Student: The target is Immunity repressor: MTEQITLAELIRQHQDKTGDSYSVIATRAGLSKAKIGQLASTDQPHMPRIDTIEKVAAGLRLPLRVVQQAAMASAGILPADTYDTDQRVELIVADLRELTPEQLDTAGRLIQALRNERRG
The starting binder is: DDELFAGFSEEEAKIIMYLLWELFLTVVELYESGGSKMTEEEFRKILKVIKNLIDAANERLEKYKEKKKKQ

Tutor: All structures and effects here are computed predictions, assessed at the binding interface, rather than measurements.

Student: Would the binder's Glu3Val/Tyr18Leu/Leu25Arg variant be a stronger or weaker candidate?

Tutor: Far weaker, the predictions say, so it is dropped. In the starting binder, loop residue Glu3 grazes the target's Arg118. On helix 1, Tyr18 rests against target Met72 and Pro79, and Leu25 against Leu64, Arg65 and Gln68. The variant cannot be placed reliably. An arginine beside target Arg65 might be repelled, but no mutation is isolated.

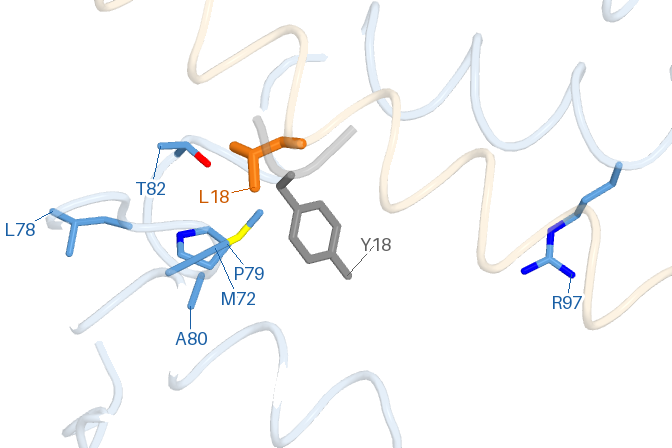
Tyr18Leu near target Met72 and Pro79, with the old side chain gray, the new one orange and target residues blue. The close-ups each come from a single predicted structure, whose polar contacts are dashed; the text counts only contacts that most of the models share.

Student: Does binding get worse or better with Ile46Thr?

Tutor: Most likely neither, so the starting design stays. Ile46, on helix 2, lies against the target's Asp105; the smaller, polar threonine has no lasting contact. Binder Val27 and Leu53 also lose contacts, suggesting this patch contributes little.

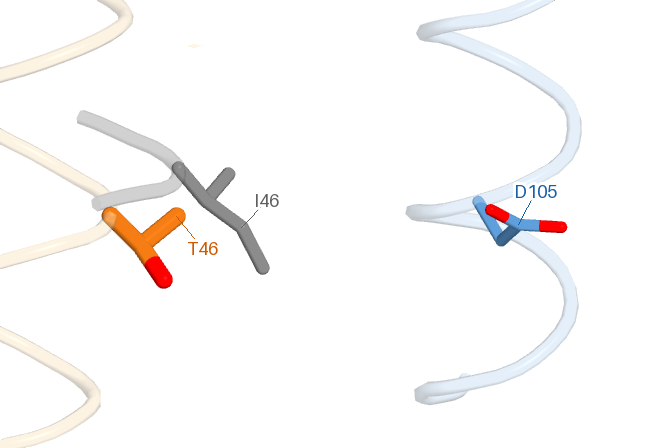
Ile46Thr beside target Asp105.

Student: Is Trp21Leu/Leu25Trp a neutral change?

Tutor: No, it's predicted to be detrimental, and we discard it. The binder's Trp21, on helix 1, spans target Met47, Ile50, Ile53, Gln68 and Met72. The variant has no dependable binding position. Leucine may underfill that largely hydrophobic site, or tryptophan may crowd position 25.

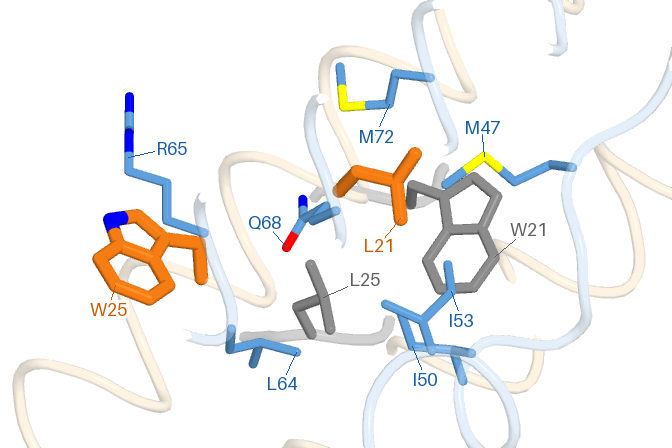
Trp21Leu/Leu25Trp among target Met47, Ile50, Leu64, Arg65 and Met72.

Student: Glu11Asp/Glu22Lys would impair recognition of the target. True?

Tutor: True, severely in the prediction, so it isn't kept. On binder helix 1, Glu11 only brushes target Tyr83, while Glu22 forms a salt bridge with target Arg65. The variant's placement is uncertain. Turning that attraction into repulsion is the likelier cause.

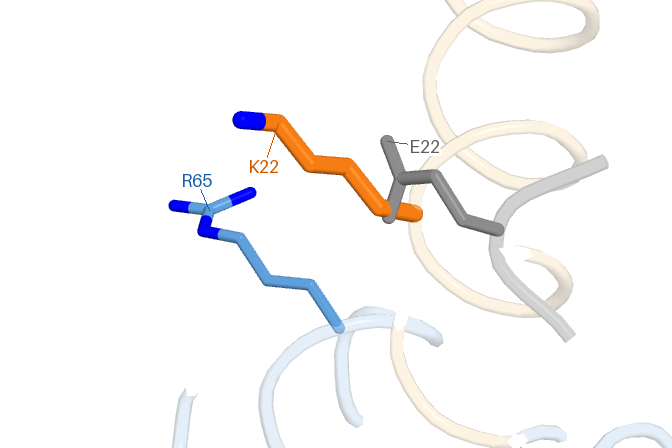
Glu22Lys beside target Arg65.

Student: Would Tyr18Ile bind better or worse than the running best?

Tutor: Better, as modelled, and it becomes the running best. Isoleucine retains tyrosine's contacts with target Met72 and Pro79 and adds Ile77. A compact, branched side chain seems to suit this hydrophobic patch, even though binder Leu4 and Val27 lose contacts.

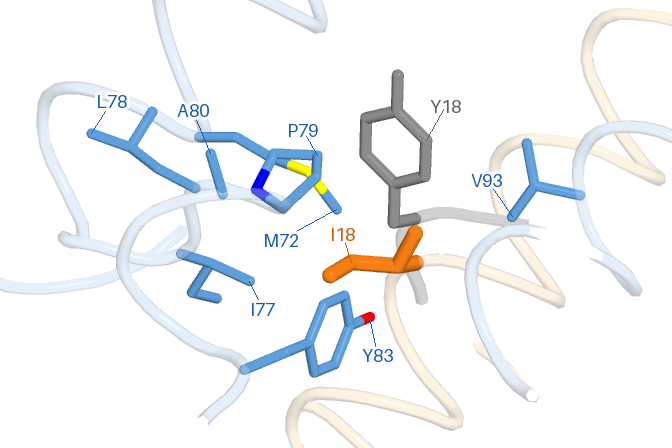
Tyr18Ile with target Met72, Ile77 and Pro79.

Student: How would Glu29Asp/Lys37Gly change the interaction?

Tutor: It is expected to weaken it greatly, so we leave it. The binder's Glu29, on helix 1, pairs with target Arg65, and its loop residue Lys37 with target Glu102. No reliable arrangement emerges for the variant. Aspartate shortens one charged side chain and glycine removes the other, possibly costing both salt bridges.

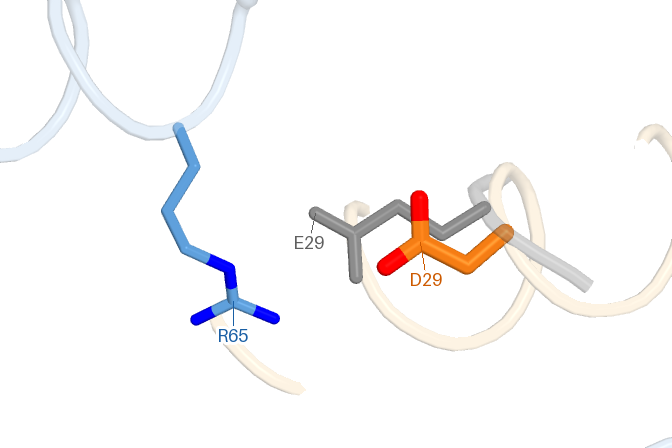
Glu29Asp near target Arg65, with the variant laid onto the earlier design's pose.

Student: Is Ile15Leu/Lys51Phe a stronger or weaker candidate?

Tutor: Much weaker, the modelling suggests; the running best stands. Binder Ile15, on helix 1, touches target Val89. Lys51, on helix 2, leans on target Ile50 and pairs with Glu54. The variant's position is unresolved. Phenylalanine cannot make that salt bridge, though leucine's different branching could matter too.

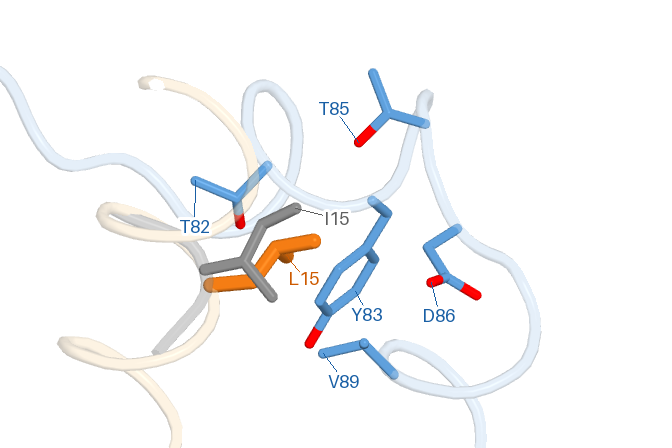
Ile15Leu near target Tyr83 and Val89.

Student: Does binding get worse or better with Leu4Glu/Asn58Trp?

Tutor: Much worse, most likely, and it is set aside. The binder's Leu4 touches target Arg118, and its Asn58, on helix 2, hydrogen-bonds to the backbone of target Met47. The variant doesn't dock convincingly. Tryptophan may be too bulky there, although the new charge at position 4 could contribute.

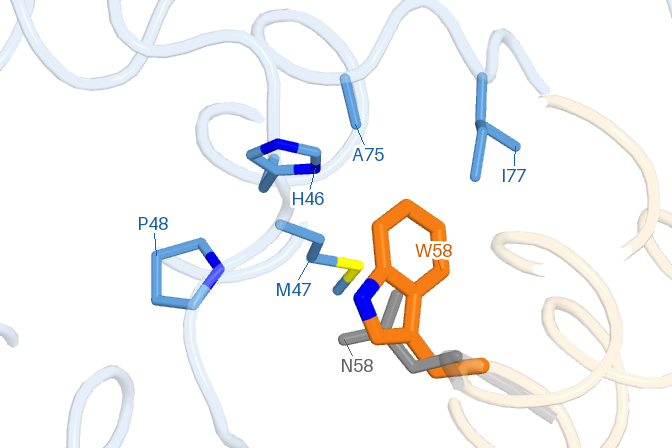
Asn58Trp near target His46, Met47 and Pro48.

Student: Is Leu4Met/Phe8Tyr/Leu25Phe neutral for binding?

Tutor: No, it's predicted to be beneficial, and all three carry forward. In the binder's opening loop, Met4 meets target Arg115 instead of Arg118, while position 8 stays uninvolved. Phe25 covers target Leu64, Arg65 and Gln68 as leucine did, perhaps more fully. The binder shifts: its Asp55 gains a hydrogen bond to target Ile50's backbone, and its Glu29 leaves Arg65. No single mutation can take the credit.

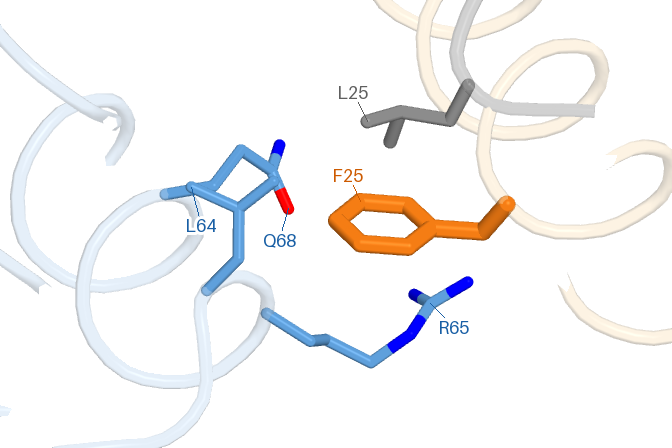
Leu25Phe against target Leu64, Arg65 and Gln68.

Student: Asp55Asn/Asn58Thr would impair recognition. True?

Tutor: Not true; predicted recognition improves, giving a new running best. On helix 2, Asn55 keeps the hydrogen bond to target Ile50 and rests against Arg49, whose salt bridge passes from binder Asp55 to binder Glu59. Thr58 still touches target Met47 but loses the backbone hydrogen bond. These exchanges don't clearly explain the gain.

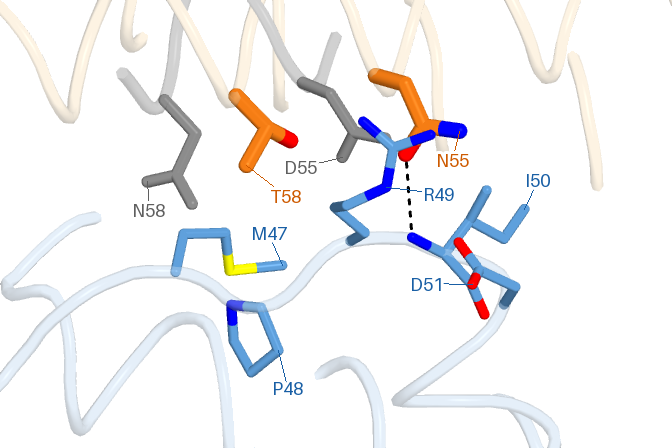
Asp55Asn/Asn58Thr beside target Met47, Arg49 and Ile50.

Student: Would Leu19Trp/Trp21Asp bind better or worse than the running best?

Tutor: Far worse, by prediction, so it goes no further. Binder position 19, on helix 1, touches target Ile92 either way. Asp21 retains only target Met72, losing Met47, Ile50, Ile53 and Gln68. A small, charged residue in that hydrophobic site is the probable problem.

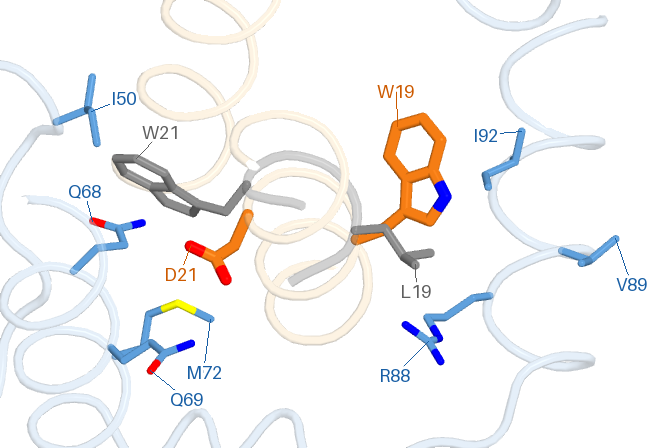
Leu19Trp/Trp21Asp near target Ile50, Gln68, Met72 and Ile92.

Student: How would Glu12Gln/Phe25Leu change the interaction?

Tutor: It would likely weaken it sharply, so we keep neither. On helix 1, Gln12 skims target Leu91, where glutamate had no partner. Leu25 holds target Leu64 and Arg65 but misses Gln68. Binder Met17 trades target Met72 for Ile77, and Glu29 regains its salt bridge. Leucine sat at 25 originally, so the ring may matter particularly in the shifted arrangement; Gln12 could also contribute.

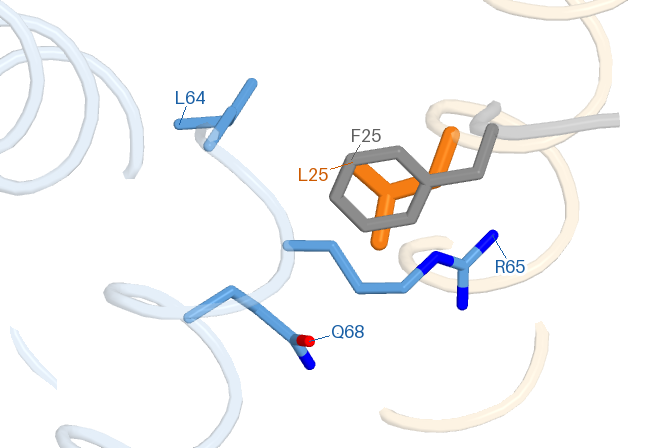
Phe25Leu against target Leu64, Arg65 and Gln68.

Student: Would Val27Ala be a stronger or weaker candidate?

Tutor: Neither; it is predicted to be equivalent, and valine stays. Val27, on helix 1, has no persistent contact now, whereas alanine touches target Leu104. An added contact evidently need not improve a design.

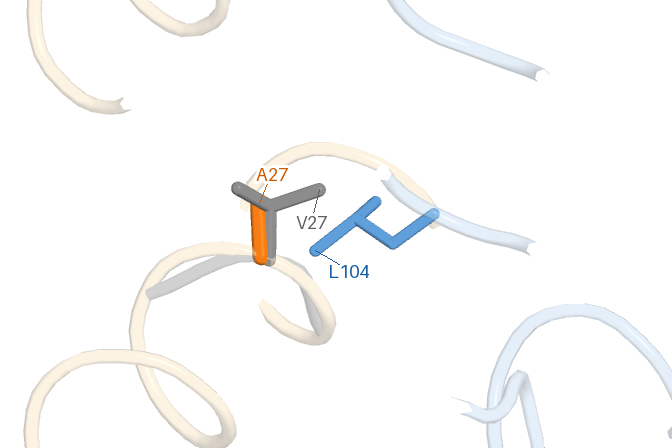
Val27Ala near target Leu104, with the old binder laid onto the new pose.

Student: Is binding worse or better with Leu19Asp/Phe25Val/Leu53Arg?

Tutor: Far worse, most likely, and it is rejected. Asp19 exchanges hydrophobic contact with target Ile92 for a salt bridge to Arg88. Arg53, replacing an uninvolved leucine on helix 2, pairs with target Asp95. Val25 falls short of target Gln68. The binder moves, its Asn55 and Thr58 losing their hold on target Ile50 and Met47, and the new salt bridges apparently don't compensate.

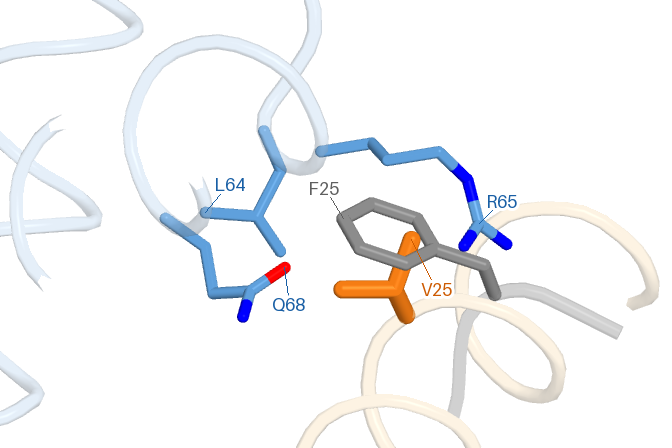
Phe25Val beside target Leu64, Arg65 and Gln68.

Student: Is Tyr8Leu/Phe25Asp/Lys65Phe a neutral change?

Tutor: No, it's computed to be detrimental and isn't adopted. Position 8 remains uninvolved. Asp25 only grazes target Arg65, and binder Glu22 loses its salt bridge there. On helix 2, Phe65 lies against target Pro45, His46 and Ala75 but lacks lysine's hydrogen bonds to the Pro45 and Ala75 backbones. Any of these losses could matter.

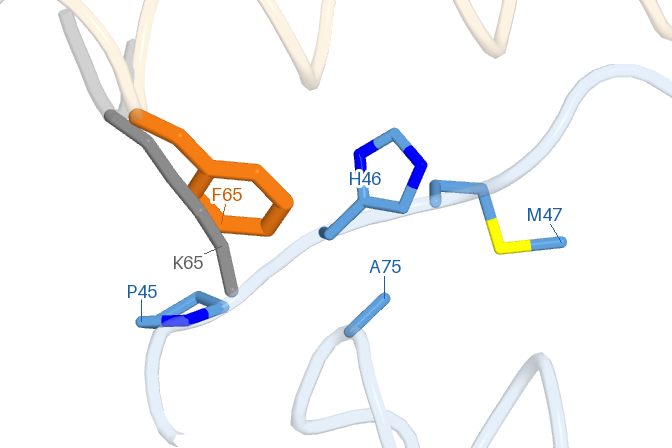
Lys65Phe near target Pro45, His46 and Ala75.

Student: Leu30Arg/Asn55Ser/Glu59Leu would impair recognition. True?

Tutor: True, according to the prediction, so the running best holds. Arg30, on helix 1, brushes target Leu96 and Arg97, where leucine had no stable contact. The shorter Ser55 loses the hydrogen bond to target Ile50, and Leu59 cannot pair with target Arg49. Binder Trp21 also leaves target Met47. The lost polar contacts plausibly contribute.

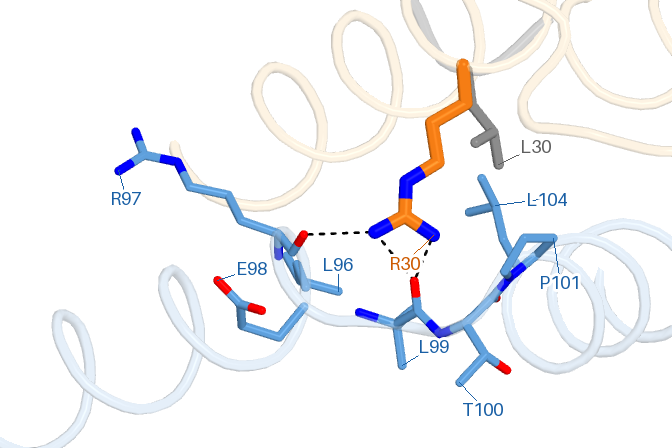
Leu30Arg near target Leu96 and Arg97, with the old binder laid onto the new pose.

Student: Would Leu61Phe/Glu62Asn bind better or worse than the running best?

Tutor: Better, as predicted, and both carry forward. On helix 2, Leu61 and Glu62 scarcely reach target Ile77 and His46, respectively. The larger Phe61 settles against target Met47 and Ile77, while Asn62 meets His46 and hydrogen-bonds to Met47's backbone. As the binder shifts, its Lys14 pairs with target Asp81 and Ile18 reaches Thr82. These gains seem to outweigh losses that include Glu59's salt bridge and Trp21's contact with Met47.

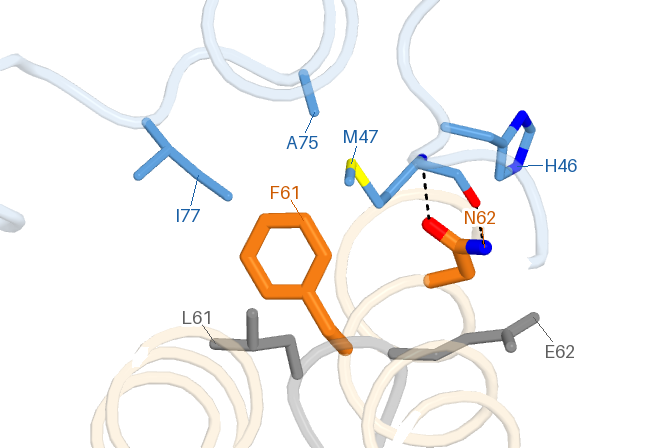
Leu61Phe/Glu62Asn with target His46, Met47 and Ile77.

Student: How would Glu29Asp/Ile46Thr change the interaction?

Tutor: It likely wouldn't, so neither is kept. Binder position 29 has no steady partner with either acid, which may explain why shortening it is tolerated here. Thr46 only brushes target Leu104, where isoleucine sat snugly, and binder Lys14 nestles less closely against target Asp81.

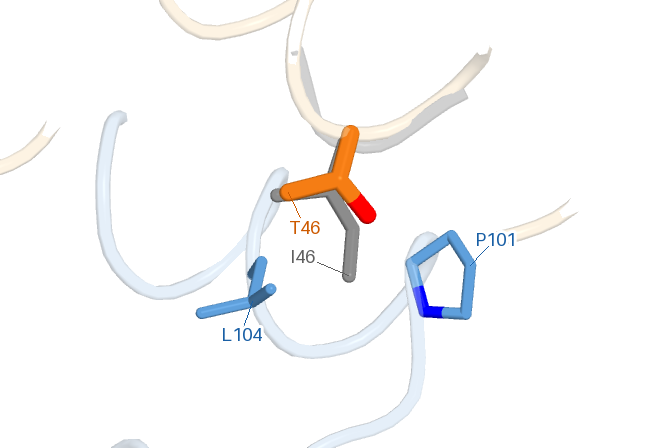
Ile46Thr near target Pro101 and Leu104, with the old binder laid onto the new pose.

Student: Which design comes out best overall?

Tutor: The one carrying Leu4Met/Phe8Tyr/Tyr18Ile/Leu25Phe/Asp55Asn/Asn58Thr/Leu61Phe/Glu62Asn, predicted to be far better than the start, with a confidently modelled interface: DDEMFAGYSEEEAKIIMILLWELFFTVVELYESGGSKMTEEEFRKILKVIKNLINAATERFNKYKEKKKKQ

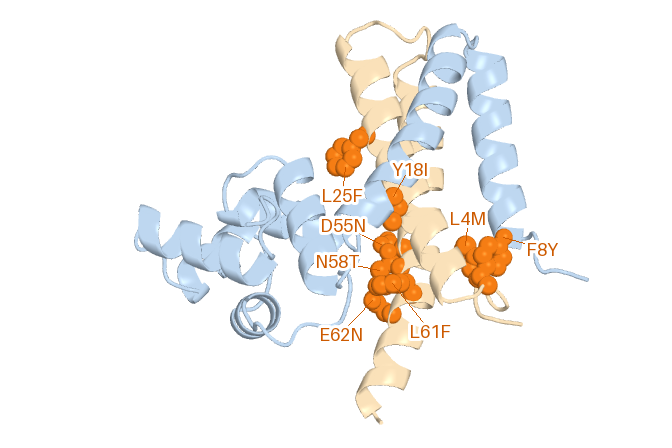
The final complex, with the target pale blue, the binder pale orange and side chains that differ from the start as orange spheres.

Student: What does this target want from a binder?

Tutor: The predictions favor a hydrophobic face on helix 1: Trp21 against target Ile50, Ile53 and Met72, Phe25 across Leu64, Arg65 and Gln68, and compact Ile18 by Met72. Binder Glu22, Lys14 and Lys51 supply charges complementing target Arg65, Asp81 and Glu54, respectively.

On helix 2, they favor small Thr58 and aromatic Phe61 against target Met47, with Asn55, Asn62 and Lys65 hydrogen-bonding to the target's backbone. Binder positions 27 and 46 tolerate the smaller residues tried.

They disfavor shrinking binder position 21, putting a charged or small residue at 25, reversing the charge at 22, adding bulk at 58, or trading hydrophobic packing for salt bridges. Those cautions are inferences from combined mutations; only Tyr18Ile improves the prediction in a step of its own.